Exploring a minibinder against a corrinoid adenosyltransferase

The starting design is a 63-residue, three-helix minibinder set against a corrinoid adenosyltransferase from an Acholeplasmataceae bacterium. All structures and binding effects here are computed, and none is measured.

Target sequence: MKIYTKKGDRGKTDLIKKRVKKNDSKIHLVGELDELAVRMAELNYYLKGNFKDEIKVIDKVLFKVATLVIDVENTYNLEVTDEEVKYLENKIDLMEKEVPKLTKFITYDGTLEAIKASLVKTQVRKVERLLIAEELKENVLTFLNRLSDYFFVLARYLNHLEKVEERKREL

Starting binder: GKELTPAEKFEKAIDKIAENLSDDMDADEVAKIVLESLKEVGPEFSKEYGPEFLIMIYKELSK

Here is the predicted structure of the unmutated complex.
Amino acid sequence: MKIYTKKGDRGKTDLIKKRVKKNDSKIHLVGELDELAVRMAELNYYLKGNFKDEIKVIDKVLFKVATLVIDVENTYNLEVTDEEVKYLENKIDLMEKEVPKLTKFITYDGTLEAIKASLVKTQVRKVERLLIAEELKENVLTFLNRLSDYFFVLARYLNHLEKVEERKREL
Amino acid sequence: GKELTPAEKFEKAIDKIAENLSDDMDADEVAKIVLESLKEVGPEFSKEYGPEFLIMIYKELSK
Repeated sequence: MKIYTKKGDRGKTDLIKKRVKKNDSKIHLVGELDELAVRMAELNYYLKGNFKDEIKVIDKVLFKVATLVIDVENTYNLEVTDEEVKYLENKIDLMEKEVPKLTKFITYDGTLEAIKASLVKTQVRKVERLLIAEELKENVLTFLNRLSDYFFVLARYLNHLEKVEERKREL
Repeated sequence: GKELTPAEKFEKAIDKIAENLSDDMDADEVAKIVLESLKEVGPEFSKEYGPEFLIMIYKELSK
């Protein structure tokens, strides 16, 4: 497949785009899932050790989510499993053992990698909101919900590793 | 003959999609055509590359 079209040329994907309804919600959602994947890849550049393996697992699950959004008949028999949800829960629990207990709202300040984890978290929440409109199995939404918690705790954990004090919101 | 490469099969699938389009299609209608076109290129190709091809098409549509 060509990834570009020449000026004055009409690529075959441009012909497809002309026939598809503008502002289709599923097409928009796939674009936001692609943005999430790119933001996770950016964060992964700064991550070390086991966190890189965790991003790889998450990426595989999100690829299945994108397929399930498009392929309503589930032609390829994909699912987000209970085990995949539990994987996130276990990783969240491990990180939470290492960070101080939260008693107030905190800002997104911190190391660059912690800020990037927070950016990923906000993109996860955007995708989650868009997925609610789709008729997907419960584990898809549950996985995205846990995924936003995972990146929230990861941001805190990354700051903790660098001994960055979390700035609390002033009330 | 020579067996098509995965890239040549991708191009063949796009050609089949273009042949089967109608006006003002929604995402579900496009998905059906994409999936049918993948099967016509080859059931083994569809099984191995189907999700990747489907997502690739929709990513281009989202631009």

The binder's first helix lies along target Lys12 and Ile16, and the following loop pairs its backbone with target Arg19 and Lys21. The second and third helices cover a largely hydrophobic surface that includes target Ile27, Val30, Phe63, Ile70 and Tyr76. Edits always name binder residues, and each variant is built on and compared with the template, the best design so far.

Problem: Binder Glu11 grazes target Met1, and Ile55 rests on target Phe63, Ala66 and Thr67. Do p.Glu11Ser and p.Ile55Val reduce binding?

Solution: No, they increase predicted binding, and this variant becomes the template. Ser11 hydrogen-bonds to target Asp9, while Val55 keeps the same partners. Replacing an acid near Asp9 may help, though the two edits cannot be separated.

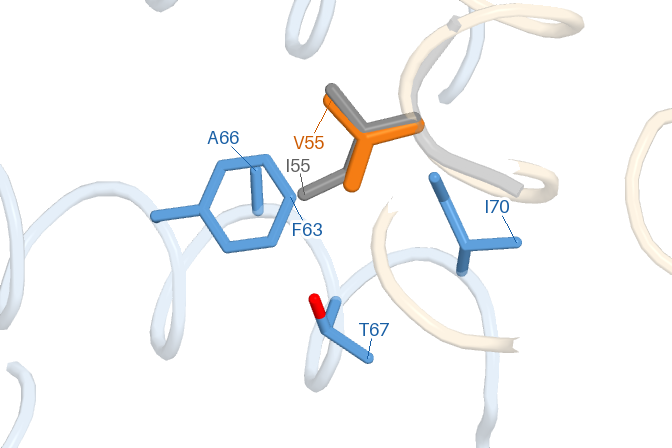
The p.Ile55Val edit beside target Phe63, Ala66 and Thr67, with the old side chain gray, the new one orange and target residues blue. The close-ups each come from a single predicted structure, whose polar contacts are dashed; the text follows the consensus of the predictions, so the two can differ.

Problem: Binder Ser22 brushes target Arg19, and Leu54 sits against target Ile70. Do p.Ser22Asp and p.Leu54Tyr strengthen binding?

Solution: No, predicted binding gets much weaker, and the model cannot place the binder reliably. An aromatic ring may be too bulky at position 54, but there are no dependable contacts to check.

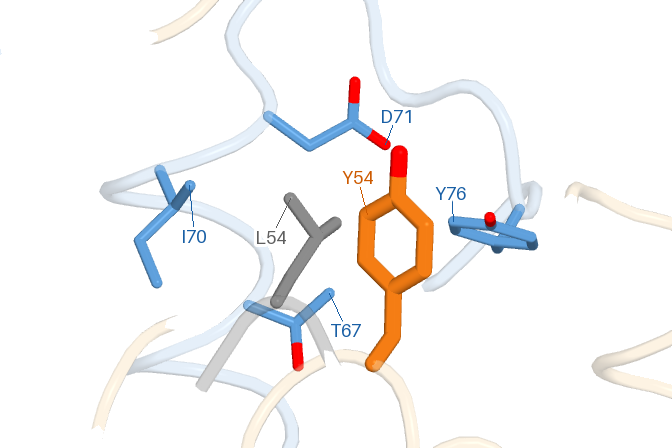
The p.Leu54Tyr edit, overlaid on the template's pose, near target Thr67, Ile70 and Tyr76.

Problem: Binder Met25 pairs its backbone with target Arg19 and Lys21, Asp26 leans on that lysine, and Ser62 meets target Ile27. What is the effect of p.Met25Asp, p.Asp26Asn and p.Ser62Ala?

Solution: Negative, by prediction. Asp25 keeps only the bond to Lys21, Asn26 hardly reaches the target, and Ala62 stays on Ile27. A looser loop is a plausible cause.

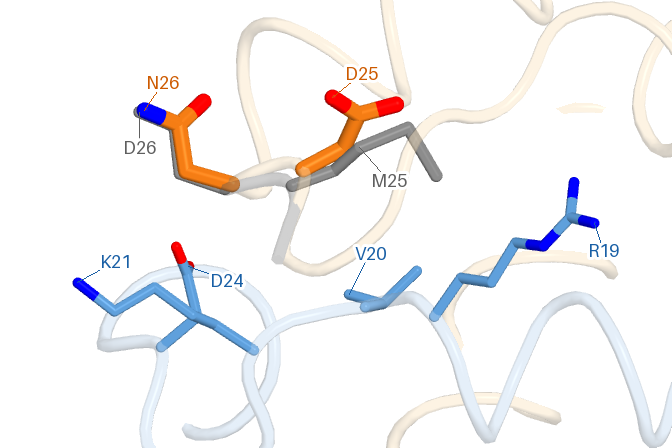
The p.Met25Asp and p.Asp26Asn edits beside target Arg19, Lys21 and Asp24.

Problem: Binder Leu21 contacts target Leu15, Ile16 and Arg19, while Ser62 contacts target Ile27. Will the target be bound less tightly after p.Leu21Val and p.Ser62Ala?

Solution: No, it is predicted to be bound more tightly, and both edits join the template. Val21 gives up Leu15 but keeps its other partners, and the first helix gains contacts with target Met1, Thr5 and Thr13. The smaller side chains may let the binder settle better, and alanine suits the nonpolar Ile27.

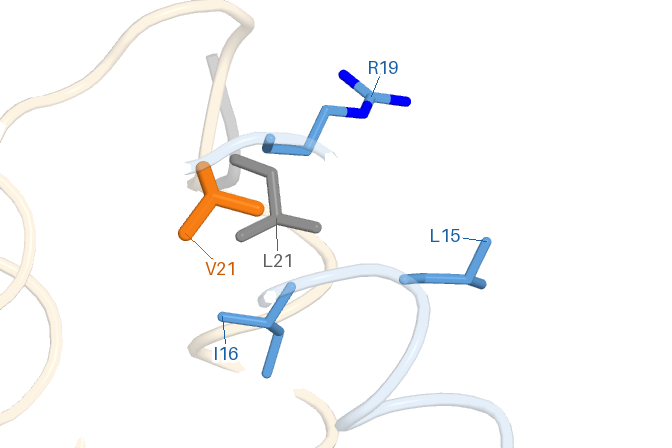
The p.Leu21Val edit beside target Leu15, Ile16 and Arg19.

Problem: Binder Ile14 touches target Asp9, Lys12 and Thr13, and Ala18 touches target Ile16. Is binding preserved, improved or reduced following p.Ile14Phe and p.Ala18Phe?

Solution: Reduced, the model predicts. Phe18 reaches target Lys12, Leu15, Ile16 and Arg19, but Phe14 keeps only Asp9, and binder Asp23 loses its salt bridge to Arg19. Two rings may crowd the helix out of position.

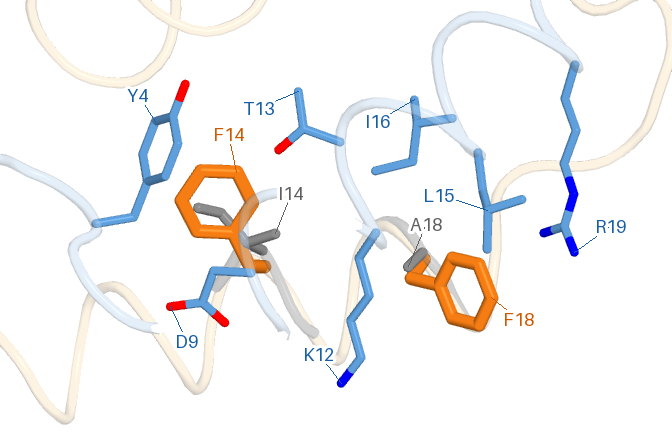
The p.Ile14Phe and p.Ala18Phe edits near target Asp9, Lys12, Ile16 and Arg19.

Problem: Binder Ala27 meets target Asp24 and Lys26, Ala31 meets target Ile70, and Leu35 meets target Tyr76. Do p.Ala27Tyr, p.Ala31Tyr and p.Leu35Phe reduce binding?

Solution: Yes, predicted binding falls sharply, and no trustworthy pose emerges. The second helix probably sits too close to the target to fit three new rings.

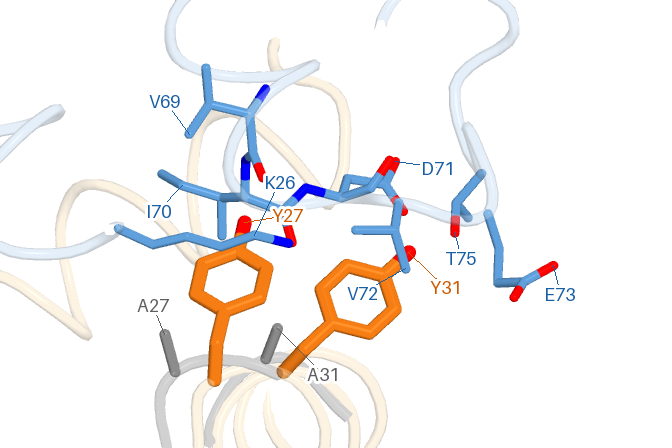
The p.Ala27Tyr and p.Ala31Tyr edits, overlaid on the template's pose, near target Lys26, Ile70 and Val72.

Problem: Binder Asp15 forms a salt bridge with target Lys12, Ser22 skims target Arg19, and Leu54 contacts target Ile70 and Asp71. Do p.Asp15Ser, p.Ser22Tyr and p.Leu54Phe strengthen binding?

Solution: No, modelled binding is far weaker, with the binder's placement uncertain. Both variants with a ring at position 54 fare badly, suggesting limited room, although both also change position 22.

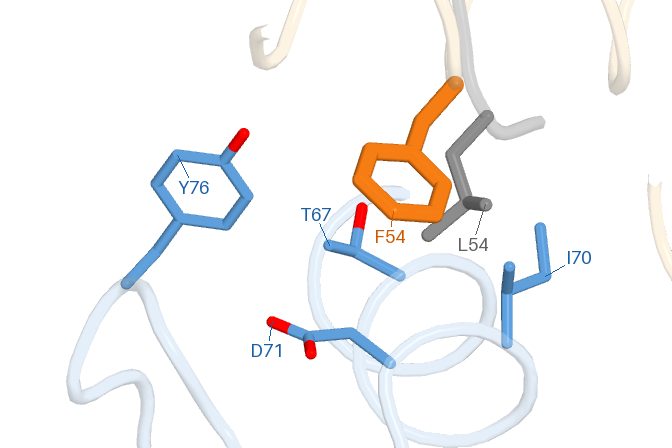
The p.Leu54Phe edit near target Thr67, Ile70 and Tyr76.

Problem: Binder Ile17 touches target Ile16, and Leu61 nestles among target Ile16, Lys17, Val20 and Ile27. What is the effect of p.Ile17Thr and p.Leu61Lys?

Solution: Negative, and the predicted loss is large. Thr17 still touches Ile16, but Lys61 leaves the pocket and only grazes target Lys18 and Lys22. A positive charge likely suits neither the greasy pocket nor the lysines around it.

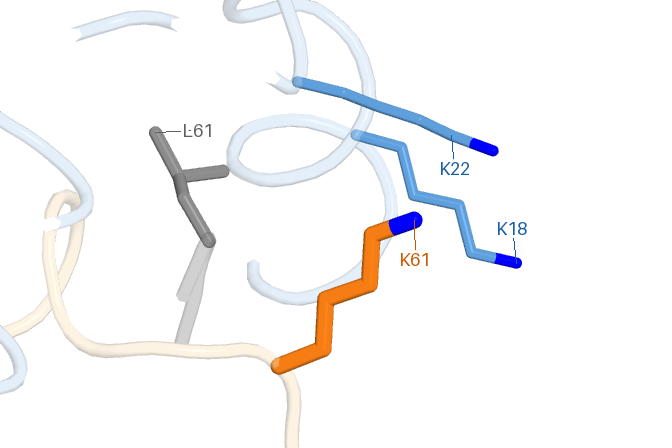
The p.Leu61Lys edit near target Lys18 and Lys22, with the old binder overlaid on the new pose.

Problem: Binder Ala7 contacts target Thr5, and Asp15 pairs with target Lys12 while lying near the like-charged Asp9. Will the target be bound less tightly after p.Ala7Thr and p.Asp15Glu?

Solution: No, about equally tightly in the prediction, so the template stays. Thr7 makes no lasting contact, and Glu15 touches Lys12 without the salt bridge or the close approach to Asp9. Lost attraction and relieved repulsion may cancel.

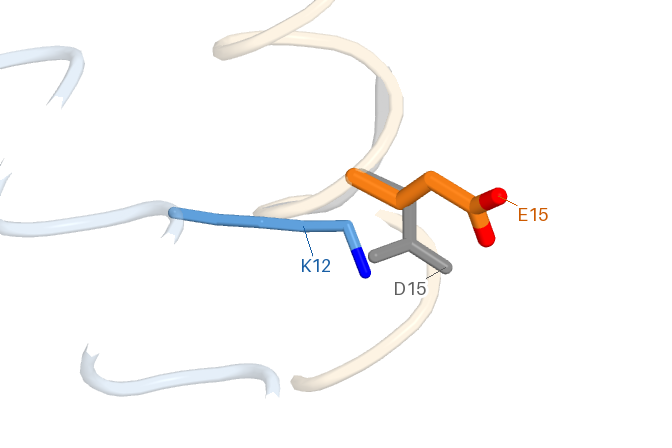
The p.Asp15Glu edit beside target Lys12.

Problem: Binder Asp23 forms a salt bridge with target Arg19, Ala27 meets target Asp24 and Lys26, and the backbone of Lys63 bonds to target Lys17. Is binding preserved, improved or reduced following p.Asp23Asn, p.Ala27Tyr and p.Lys63Arg?

Solution: Greatly reduced, as modelled. Asn23 loses the salt bridge, Tyr27 presses on target Asp24, Lys26 and Ile27 without the backbone bond, and Arg63 behaves like the lysine. The lost charge and the added bulk are both suspects.

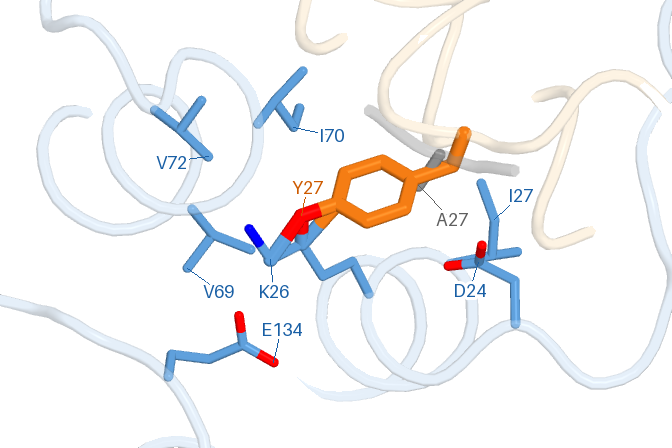
The p.Ala27Tyr edit beside target Asp24, Lys26 and Ile27.

Problem: Binder Asp26 lies just within reach of target Lys21 and Asp24, while Tyr58 spans target Ile27, Val30 and Ile70. Do p.Asp26Glu and p.Tyr58Val reduce binding?

Solution: Yes, they cut predicted binding severely. Glu26 gains a salt bridge to Lys21, but binder Asp28 loses its own to target Lys26. Val58 keeps all three partners, yet probably fills the space between them far less well than tyrosine.

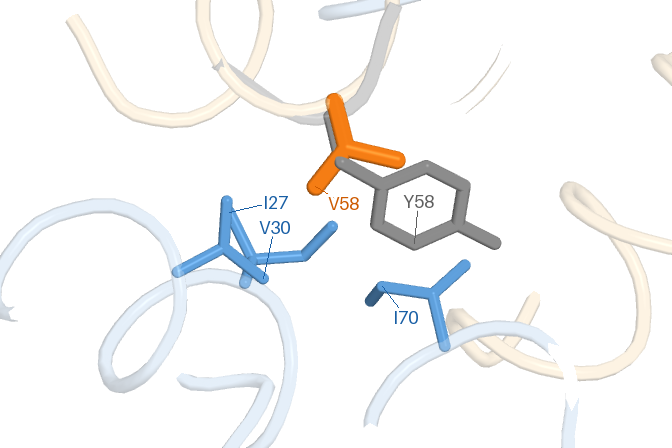
The p.Tyr58Val edit among target Ile27, Val30 and Ile70.

Problem: Binder Ile14 rests on target Asp9, Lys12 and Thr13, and Asp28 forms a salt bridge with target Lys26. Do p.Ile14Val and p.Asp28Trp strengthen binding?

Solution: No, binding is expected to be much weaker. Val14 makes only glancing contacts, and Trp28 lies on target Val72 and Glu73 instead. That new surface apparently cannot repay the lost packing and charge pairing.

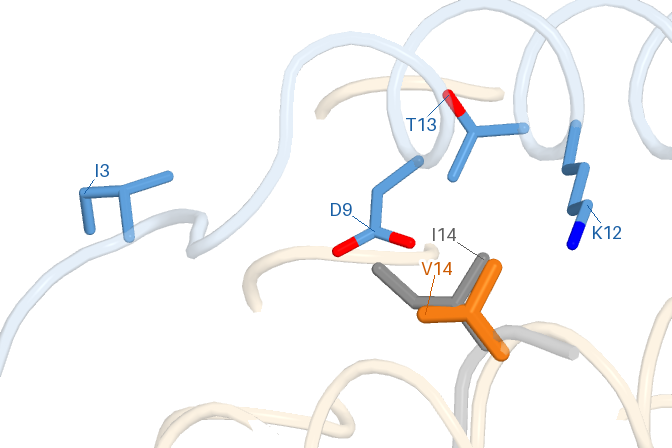
The p.Ile14Val edit near target Asp9, Lys12 and Thr13.

Problem: Binder Asp15 and Lys59 form salt bridges with target Lys12 and Asp34, respectively, and Met25 bonds to the backbone of target Arg19 and Lys21. What is the effect of p.Asp15Ala, p.Met25Asp and p.Lys59Arg?

Solution: Positive, by prediction, and all three enter the template. Ala15 touches Lys12 with no charge to repel target Asp9, Asp25 bonds only to Lys21, and Arg59 keeps the salt bridge. Arginine may grip Asp34 better, or the extra acid may suit the target's lysine-rich loop. Since p.Met25Asp also appears in an earlier, poorer variant, its lost backbone bond is not decisive alone.

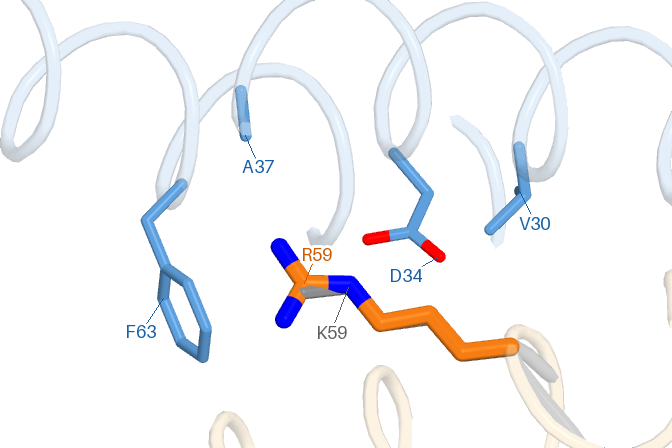
The p.Lys59Arg edit beside target Val30, Asp34 and Phe63.

Problem: Binder Ser22 is at the fringe of target Arg19, and Leu35 leans on target Tyr76. Will the target be bound less tightly after p.Ser22Lys and p.Leu35Ile?

Solution: No, predicted binding is essentially level, and the template is kept. Lys22 remains peripheral, and Ile35 shifts to target Thr75. Both positions seem to allow some variation.

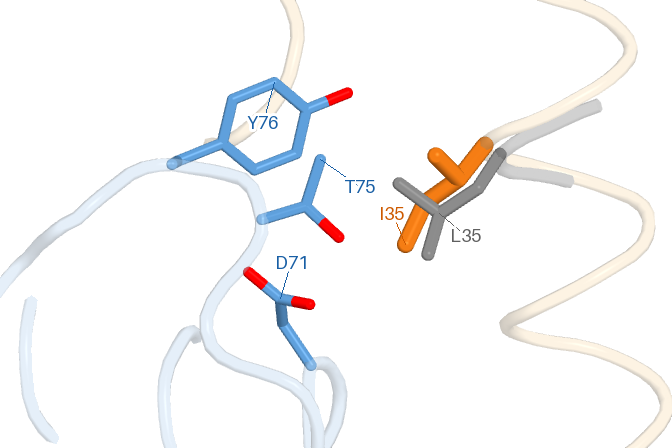
The p.Leu35Ile edit near target Thr75 and Tyr76.

Problem: Binder Glu3 has no stable target contact, and Ala15 touches target Lys12. Is binding preserved, improved or reduced following p.Glu3Asn and p.Ala15Asp?

Solution: Preserved, according to the model, so neither edit is adopted. Asn3 stays clear of the target, while Asp15 regains both the salt bridge and its proximity to target Asp9. This suggests that the earlier gain owes more to Asp25 or Arg59 than to Ala15.

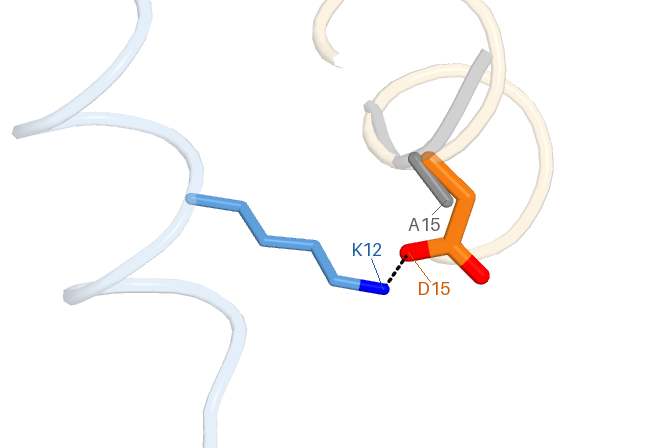
The p.Ala15Asp edit beside target Lys12.

Problem: Binder Val55 sits on target Phe63, Ala66 and Thr67, and Tyr58 covers target Ile27, Val30 and Ile70. Do p.Val55Ile and p.Tyr58Met reduce binding?

Solution: Yes, they lower predicted binding. Ile55 keeps the same partners, but Met58 loses Ile27. Both replacements for Tyr58 come in poorer variants, which suggests its broad ring matters, though neither is tested alone.

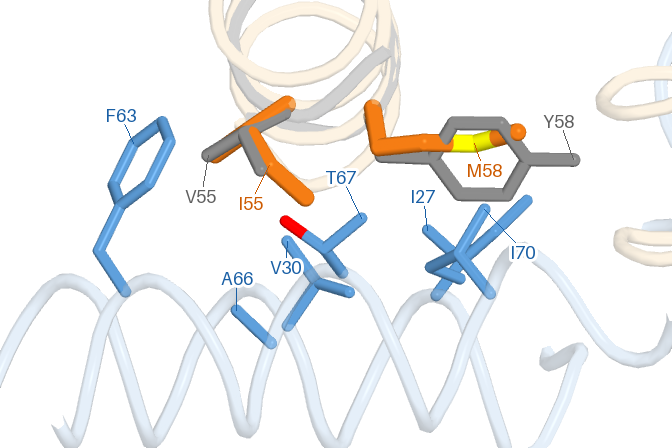
The p.Val55Ile and p.Tyr58Met edits near target Ile27, Val30, Phe63 and Ile70.

The best design carries p.Glu11Ser, p.Asp15Ala, p.Leu21Val, p.Met25Asp, p.Ile55Val, p.Lys59Arg and p.Ser62Ala. It is predicted to bind far better than the start, with a confidently modelled interface.

Final binder: GKELTPAEKFSKAIAKIAENVSDDDDADEVAKIVLESLKEVGPEFSKEYGPEFLVMIYRELAK

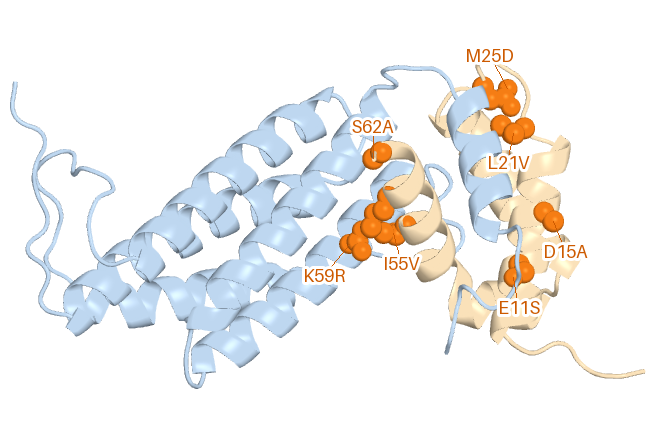
The final complex, with the target pale blue, the binder pale orange and the changed side chains as orange spheres.

The predictions favor a closely fitted hydrophobic center: binder Tyr58 across target Ile27, Val30 and Ile70, Leu61 against target Ile16 and Ile27, and Leu54 on target Ile70. They favor compact side chains at binder positions 21, 55 and 62, with isoleucine at 14 and serine at 11 facing target Asp9. Around this center, they favor acids at binder positions 23 and 28 for target Arg19 and Lys26, arginine at 59 for target Asp34, and a loop that pairs with the target's backbone. Binder positions 3, 7 and 15 look tolerant.

Because edits come in groups, the cautions are inferences too. The predictions argue against new aromatic rings at binder positions 14, 18, 27, 28, 31 and 54, a smaller side chain at 58, and a positive charge at 61.